The target was a bacterial acyl carrier protein.

Target sequence: MTIETKVRKIIAEKIPGIDVEDVVPQASLIEDLGADSLTIVELIMSMEEVFEIEIDDDQAEKLSTVQDIYDFIASKS

Starting antibody Fv, numbered sequentially along each chain: VH: QVQLVQSGAEVKKPGASVKVSCKAFGYTFTDRRIHWVRQAPGQGLEWVGWISPENGETNYAQKFQGRVTMTRDTSISTAYMELSRLRSDDTAVYYCARRGDDDPVLAIWGQGTMVTVSS VL: DIQMTQSPSSVSASVGDRVTIACRASESISNFLNWYQQRPGKAPQLLIYAADILQSGVPSRFSGSGSGTDFTLTINSLQPEDFATYYCQQNAFRTLTFGGGTKLEIK

Predicted complex (target, then binder):
């Protein structure tokens, strides 16, 4: 399972009412996919667990689109 | 064995409507969107839109907005695409398709339904 | 809408040849590019997804490459059953877009 596939599944699982097909690279987590602040925290925690990484508050603040998440995880490999 | 089985060929006059069906087998129908893709004779593939069987939500390509209606009947695991005010350039094979299990990529296709629009 | 341009529109080749088909997106689609094979009278079949991942059951003579805007499908050691039309397709946006297709004819 690719990094992108795992990220898409996590996002679709944690954000209510969306489908993995909605998780396109340009989508804003908040504005397009409808994540609230609690959902963003849950996404960060899930990504930390799945990818075995740490994401501090400053780094988390920069993750606004699906593509930002892809780029961040790629930078950790 | 996941399968999509479509209704038979249709011949229609300009101005009429056509309703094509797509029956799902081998999976939980409400778990996956059904996409519709058409192909005019000798031409390429053109995405028409999708329907979510779970809640009936739709997303149509702009070209078809106002002429296409997608519906479903969850009791018989069947999706429908209705195209109205038919024109001769609507003559095409219409496919239904759904994504595979791993990625949002159209991996499962129906056999196609030929719709012919002629005067 | 994003446009997908395939080239060439058709190609003739012999069994055993290597064939390369190009697909270009009008804007970056990252690696969200898929390839389909369509034999005459049949529905499209998925060959490659995410630019370079072979769908299960697809022979290893098929490969994909590219990222961003420029993508390539390669068929090594062409076989008679590879006579078909090939389509690229992007799923980087909420709307799906196919390329115009490349018809491969076997001499």
């Amino acid at each position: 399972m690719t990094i992108e596939t795992k990220v898409r599944k996590i996002i679709a699982e944690k954000i209510p009412g969306i489908d993995v097909e909605d998780v396109v690279p340009q989508a804003s987590l908040i504005e397009d996919l409808g994540a609230d602040s609690l959902t963003i925290v849950e996404l960060i925690m899930s990504m930390e667990e799945v990818f075995e990484i740490e994401i501090d508050d400053d780094q988390a603040e920069k993750l606004s689109t699906v593509q930002d998440i892809y780029d961040f995880i790629a930078s950790k490999s | 064995q996941v399968q999509l089985v479509q209704s038979g060929a249709e011949v229609k006059k300009p101005g009429a409507s056509v309703k094509v069906s797509c029956k799902a087998f081998g999976y939980t129908f409400t778990d996956r969107r059904i996409h519709w893709v058409r192909q005019a004779p000798g031409q390429g593939l053109e995405w028409v839109g999708w329907i979510s069987p779970e809640n009936g939500e739709t997303n149509y390509a702009q070209k078809f907005q106002g002429r296409v209606t997608m519906t479903r009947d969850t009791s018989i695991s069947t999706a429908y695409m209705e195209l109205s005010r038919l024109r001769s350039d609507d003559t095409a094979v219409y496919y239904c398709a759904r994504r595979g299990d791993d990625d949002p990529v159209l991996a499962i296709w129906g056999q196609g339904t030929m719709v012919t629009v002629s005067s | 809408d994003i446009q997908m341009t395939q080239s060439p529109s058709s190609v003739s080749a012999s069994v055993g040849d290597r064939v390369t088909i190009a697909c270009r997106a009008s804007e970056s689609i990252s690696n969200f590019l898929n390839w389909y094979q369509q034999r005459p009278g049949k529905a499209p079949q998925l060959l490659i997804y995410a630019a370079d991942i072979l769908q299960s059951g697809v022979p290893s003579r098929f490969s994909g490459s590219g990222s961003g805007t420029d993508f390539t499908l390669t068929i090594n050691s062409l076989q008679p059953e590879d006579f078909a039309t090939y389509y690229c397709q992007q799923n980087a946006f909420r709307t799906l877009t196919f390329g115009g297709g490349t018809k491969l004819e076997i001499k």

All structures and binding effects described here were predicted by computation, not measured.

Under VL A92Y, predicted binding to the target was far better. In CDR-L3, alanine had touched only target Pro25. Tyrosine also reached Gln26 and Gln67 and formed a main-chain hydrogen bond with the Gln26 backbone, while VH Arg33 gained a backbone hydrogen bond to target Glu21. The ring plausibly covered surface that a methyl group could not. This candidate became the template.

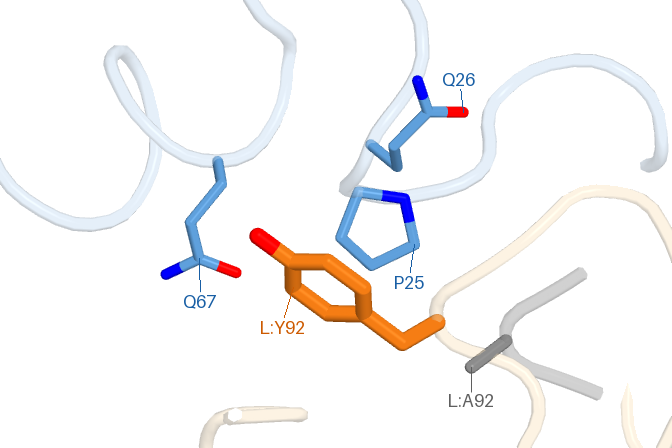
VL A92Y, with the old side chain gray, the new one orange, and target Pro25, Gln26 and Gln67 blue. Here and below, any dashes link polar atoms that lie close in one sampled model; a bond that most other predictions lack is treated as absent in the text.

Per the model, VL N91H probably impaired recognition of the target severely. Both side chains at this CDR-L3 position only grazed target Val24 and Pro25, so direct contacts did not explain the drop. VH Arg33 lost its backbone hydrogen bond to target Glu21, hinting at an indirect effect. The template stood.

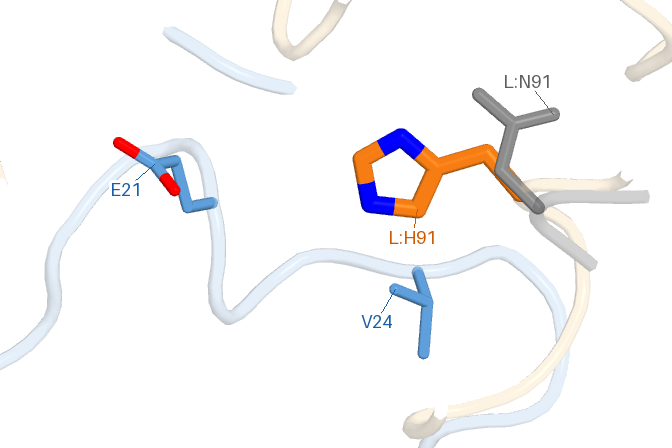
VL N91H beside target Glu21 and Val24.

VL F32I was predicted to impair binding. The CDR-L1 phenylalanine had rested against target Pro25 and Tyr70, whereas isoleucine reached only Pro25. The pose shifted, and VL Tyr92 lost its Pro25 contact and its hydrogen bond with target Gln26. The flat ring seemed to help seat both loops, and it was retained.

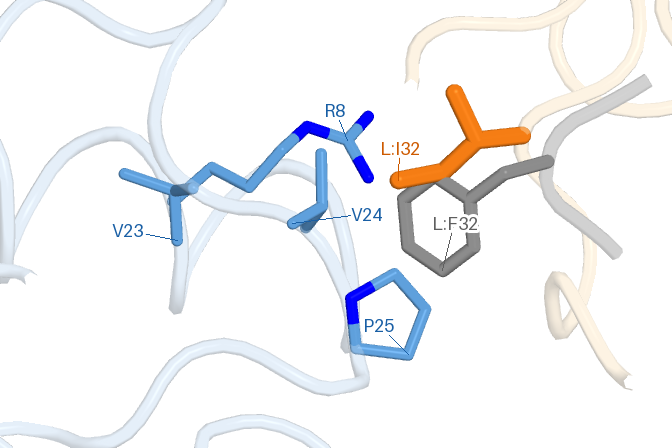
VL F32I near target Arg8, Val23, Val24 and Pro25, with the old binder laid onto the new pose.

The candidate with VL Y92D was expected to bind about as avidly as the template. Aspartate traded the tyrosine's broad packing for a hydrogen bond to target Gln26. In a shifted pose, VL Phe32 left target Tyr70, but VH Asp102 formed a salt bridge with target Lys9, which may have compensated. Tyrosine stayed.

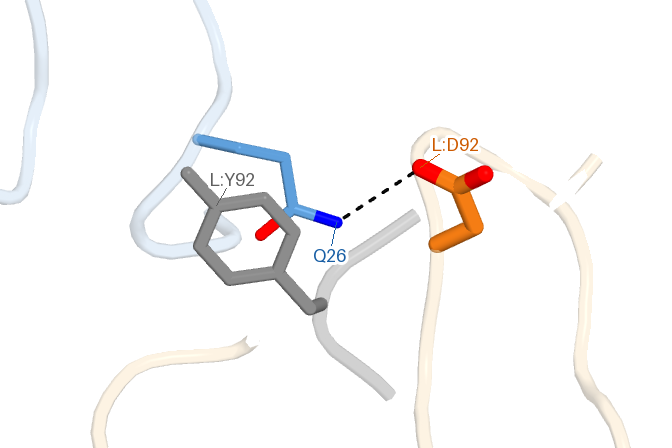
VL Y92D and target Gln26, with the old binder superimposed on the new pose.

Under VH R33Y, computed binding was far worse. The CDR-H1 arginine had lain against target Asp19 and Glu21 and formed a salt bridge with Asp22. Tyrosine touched all three and hydrogen-bonded to Asp22 and the Asp19 backbone, but lost the salt bridge and the Glu21 hydrogen bond. A neutral ring apparently suited this acidic patch poorly, and the edit was dropped.

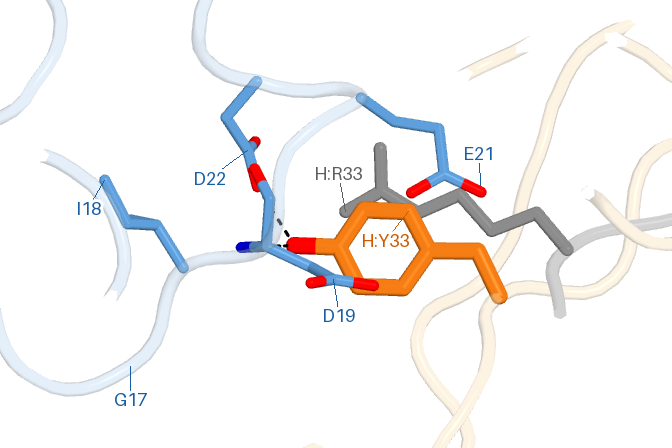
VH R33Y among target Gly17, Ile18, Asp19, Glu21 and Asp22.

According to the model, VH D103I probably weakened recognition greatly. The CDR-H3 aspartate had made a hydrogen bond to Thr5 and a salt bridge with Arg8 on a target helix. Isoleucine could make neither and found no stable contact. The pose moved and VH Arg99 lost its salt bridge with target Glu21, suggesting that the aspartate helped position the loop. The template was unchanged.

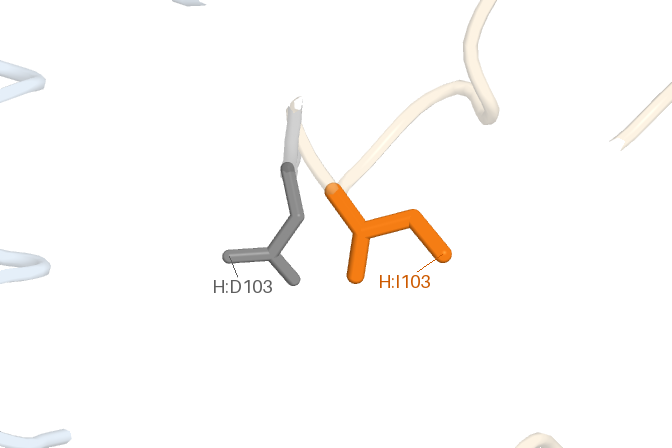
VH D103I, with the old binder laid onto the new pose and no target residue close enough to draw.

VL F93T improved predicted binding. Threonine sat against target Gln26 as phenylalanine had, so the contacts did not account for the gain. A small polar side chain may simply have suited this part of CDR-L3 better than a large hydrophobic one. The edit joined VL A92Y in the template.

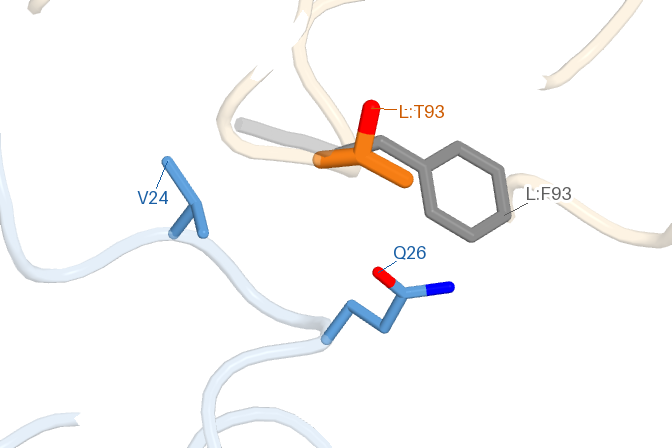
VL F93T next to target Val24 and Gln26.

The candidate with VH R33L was expected to bind far less avidly than the template and was set aside. It yielded no reliable model of the complex, so its contacts could not be read. Leucine presumably lacked the reach and polar groups with which arginine had engaged target Asp19, Glu21 and Asp22.

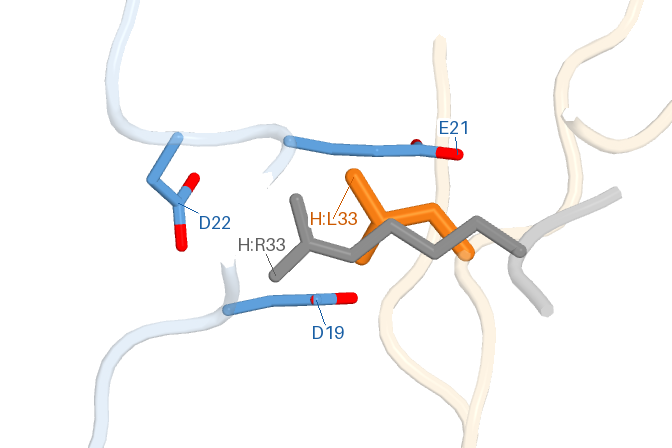
VH R33L with target Asp19, Glu21 and Asp22.

Under VH P104L, modelled binding was essentially unaffected. The CDR-H3 proline had touched target Arg8, and leucine extended this to Thr5 and Val20. Its loop neighbours gained backbone hydrogen bonds, but VH Asp103 lost its salt bridge with target Arg8, and VH Arg33 its hydrogen bond to target Glu21. Gains and losses apparently cancelled, and proline was kept.

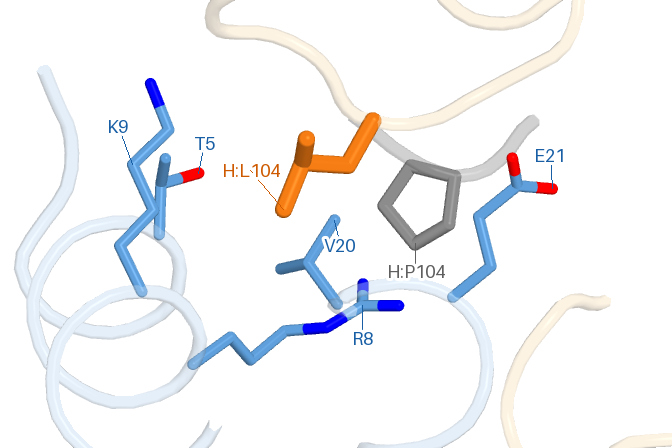
VH P104L amid target Thr5, Arg8, Lys9, Val20 and Glu21.

Per the model, VL S30T probably left recognition intact. The CDR-L1 serine had only brushed target Gln67, while threonine pressed against it and formed a hydrogen bond. Such a bond may do little more than replace one to water. The edit was not carried forward.

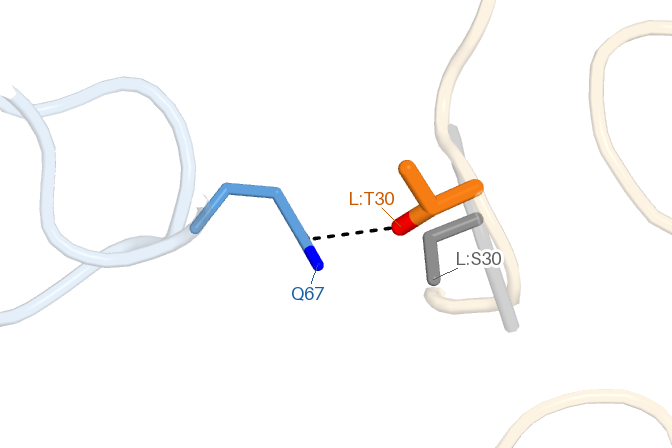
VL S30T beside target Gln67.

VL Y92W was predicted to impair binding sharply. Tryptophan kept target Pro25 and reached Tyr70, but gave up Gln26 and Gln67, including the main-chain hydrogen bond. VH Arg33 also came away from target Asp19 and Glu21. The larger ring seemed unable to sit where tyrosine had, and the template stood.

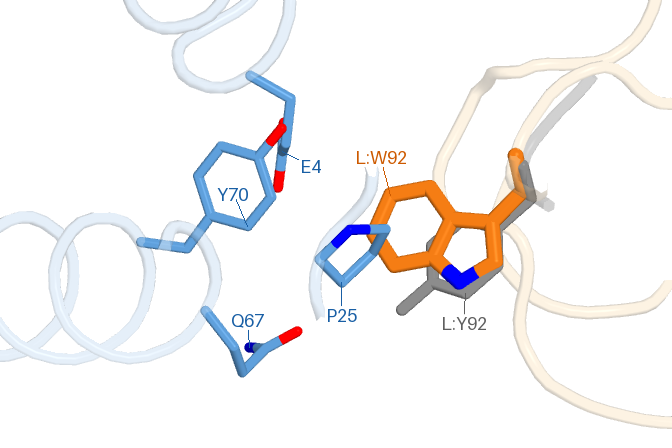
VL Y92W near target Glu4, Pro25, Gln67 and Tyr70, with the old binder overlaid on the new pose.

The candidate with VL I29S was expected to bind about as avidly as the template. Neither residue at this CDR-L1 position made lasting contact with the target, consistent with the indifference to size and polarity. Isoleucine remained.

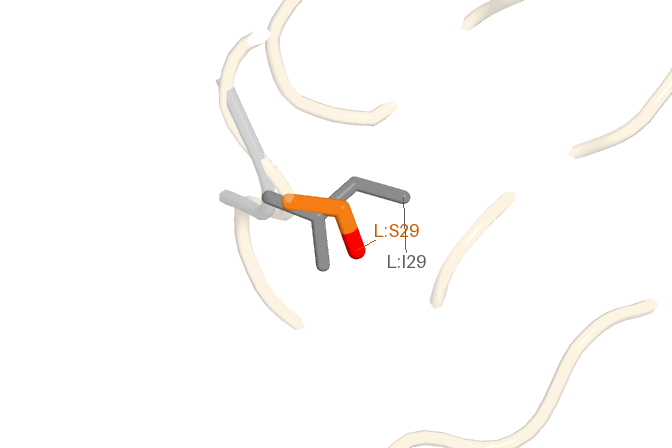
VL I29S, with no target residue near enough to show.

Under VL Y92Q, predicted binding was far worse. Glutamine held only target Pro25, losing Gln26 and Gln67, and VH Arg33 again withdrew from target Asp19 and Glu21. The flexible amide apparently reproduced neither the packing of tyrosine nor the alternative arrangement seen with aspartate. The edit was discarded.

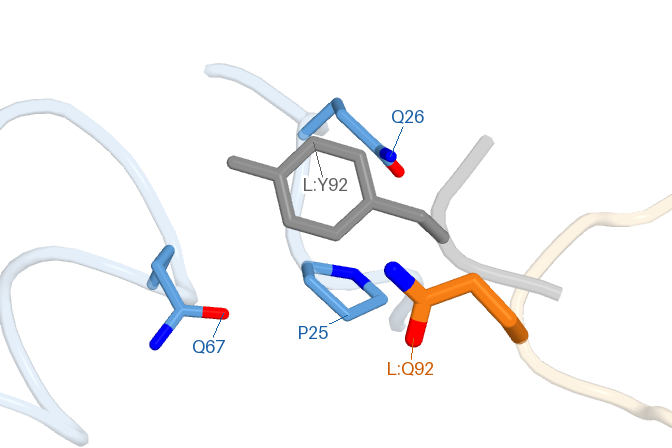
VL Y92Q with target Pro25, Gln26 and Gln67.

In the model, VH R99L probably enhanced recognition. Leucine in CDR-H3 still lay against target Glu21, but without the arginine's salt bridge. VH Asp103 also lost its salt bridge with target Arg8, and VH Glu54 came near the like-charged target Asp19. These changes did not explain the gain, though leucine may have avoided the cost of stripping water from a charged group. This candidate became the template.

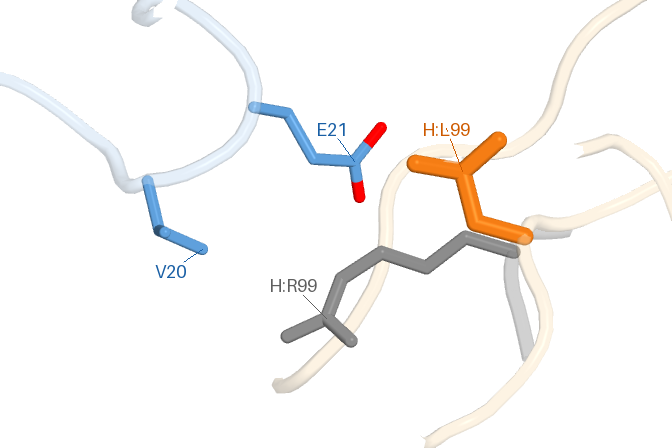
VH R99L next to target Val20 and Glu21.

VL Y92V greatly impaired computed binding. Valine preserved the contact with target Pro25 and the main-chain hydrogen bond with Gln26, but no longer packed against Gln26 or Gln67. That bond was evidently insufficient with a short, branched side chain, even with a new contact between VL Arg94 and target Val24. Tyrosine was retained.

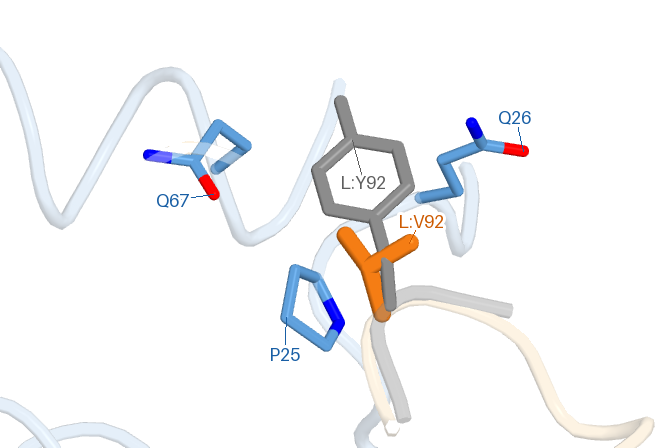
VL Y92V beside target Pro25, Gln26 and Gln67.

The candidate with VH D102Q was expected to bind roughly as avidly as the template. A backbone hydrogen bond from this CDR-H3 position moved from target Thr5 to Arg8, apparently an even exchange along the helix. The edit was not adopted.

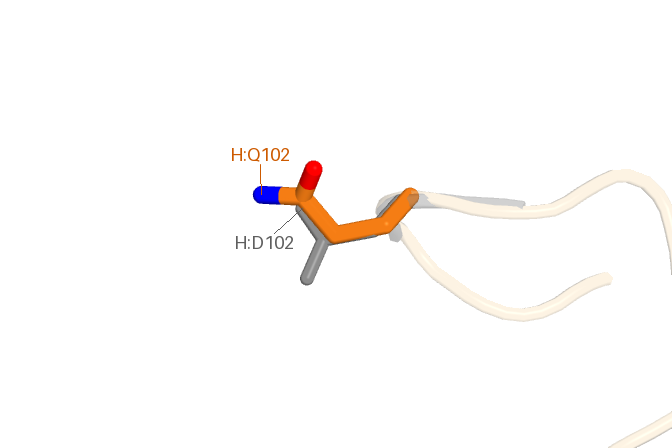
VH D102Q, with no target residue within drawing range.

Under VH R33K, modelled binding was far worse. Lysine kept the packing and backbone hydrogen bond with target Glu21 and formed salt bridges with both Asp19 and Asp22, so the contacts offered no clear cause. Positive charge alone seemed insufficient, and the flat guanidinium group of arginine may have fitted the acidic loop more exactly. Arginine stayed.

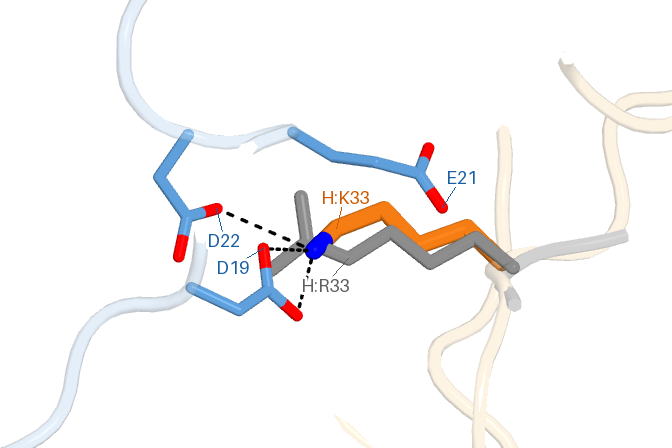
VH R33K among target Asp19, Glu21 and Asp22.

Per the model, VH R32T probably impaired recognition severely. This CDR-H1 arginine had only skimmed target Glu21, and threonine made no persistent contact. Yet the pose shifted, breaking the backbone hydrogen bonds from VH Arg33 to target Glu21 and from VL Tyr92 to target Gln26. VH Arg32 may have supported the shape of its loop. The template was kept.

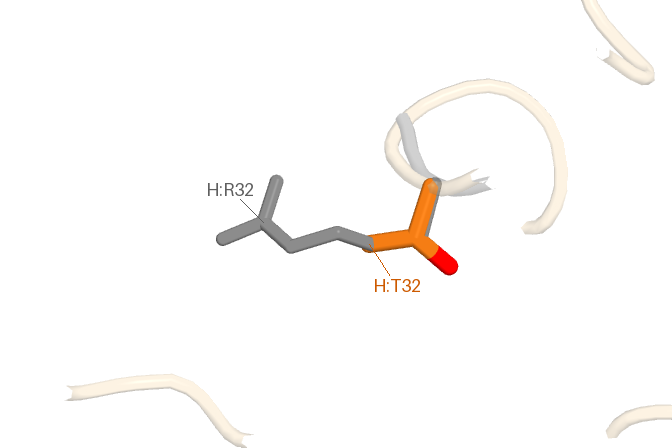
VH R32T, with the old binder laid onto the new pose and no target residue close enough to draw.

The best design combined VL A92Y/F93T with VH R99L. It was predicted to bind far better than the starting Fv, and its interface was modelled with confidence.

Final sequence: VH: QVQLVQSGAEVKKPGASVKVSCKAFGYTFTDRRIHWVRQAPGQGLEWVGWISPENGETNYAQKFQGRVTMTRDTSISTAYMELSRLRSDDTAVYYCARLGDDDPVLAIWGQGTMVTVSS VL: DIQMTQSPSSVSASVGDRVTIACRASESISNFLNWYQQRPGKAPQLLIYAADILQSGVPSRFSGSGSGTDFTLTINSLQPEDFATYYCQQNYTRTLTFGGGTKLEIK

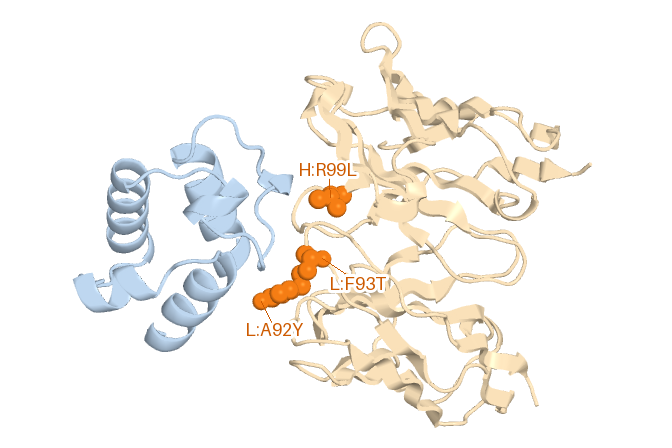
The final complex, with the target pale blue, the binder pale orange and the side chains of VL A92Y/F93T and VH R99L as orange spheres.

Overall, the predictions favored a binder that held two neighbouring patches of the target. At the acidic stretch of Asp19, Glu21 and Asp22, they called for arginine at VH 33, where tyrosine, leucine and even lysine fell far short. VH His35 supplied a hydrogen bond to target Glu21, and nonpolar leucine at VH 99 was preferred to another arginine.

At the target patch of Pro25, Gln26, Gln67 and Tyr70, they favored the aromatic rings of VL Phe32 and VL Tyr92, with a small polar threonine at VL 93. Only aspartate, in a shifted pose, matched tyrosine at VL 92, while alanine, valine, glutamine and tryptophan were far poorer. Extra contacts from VL 30 or VH 104 brought no clear predicted benefit. The other edits to avoid were a hydrophobic replacement of VH Asp103 near the target helix, and VH R32T and VL N91H, which were costly although both positions scarcely met the target.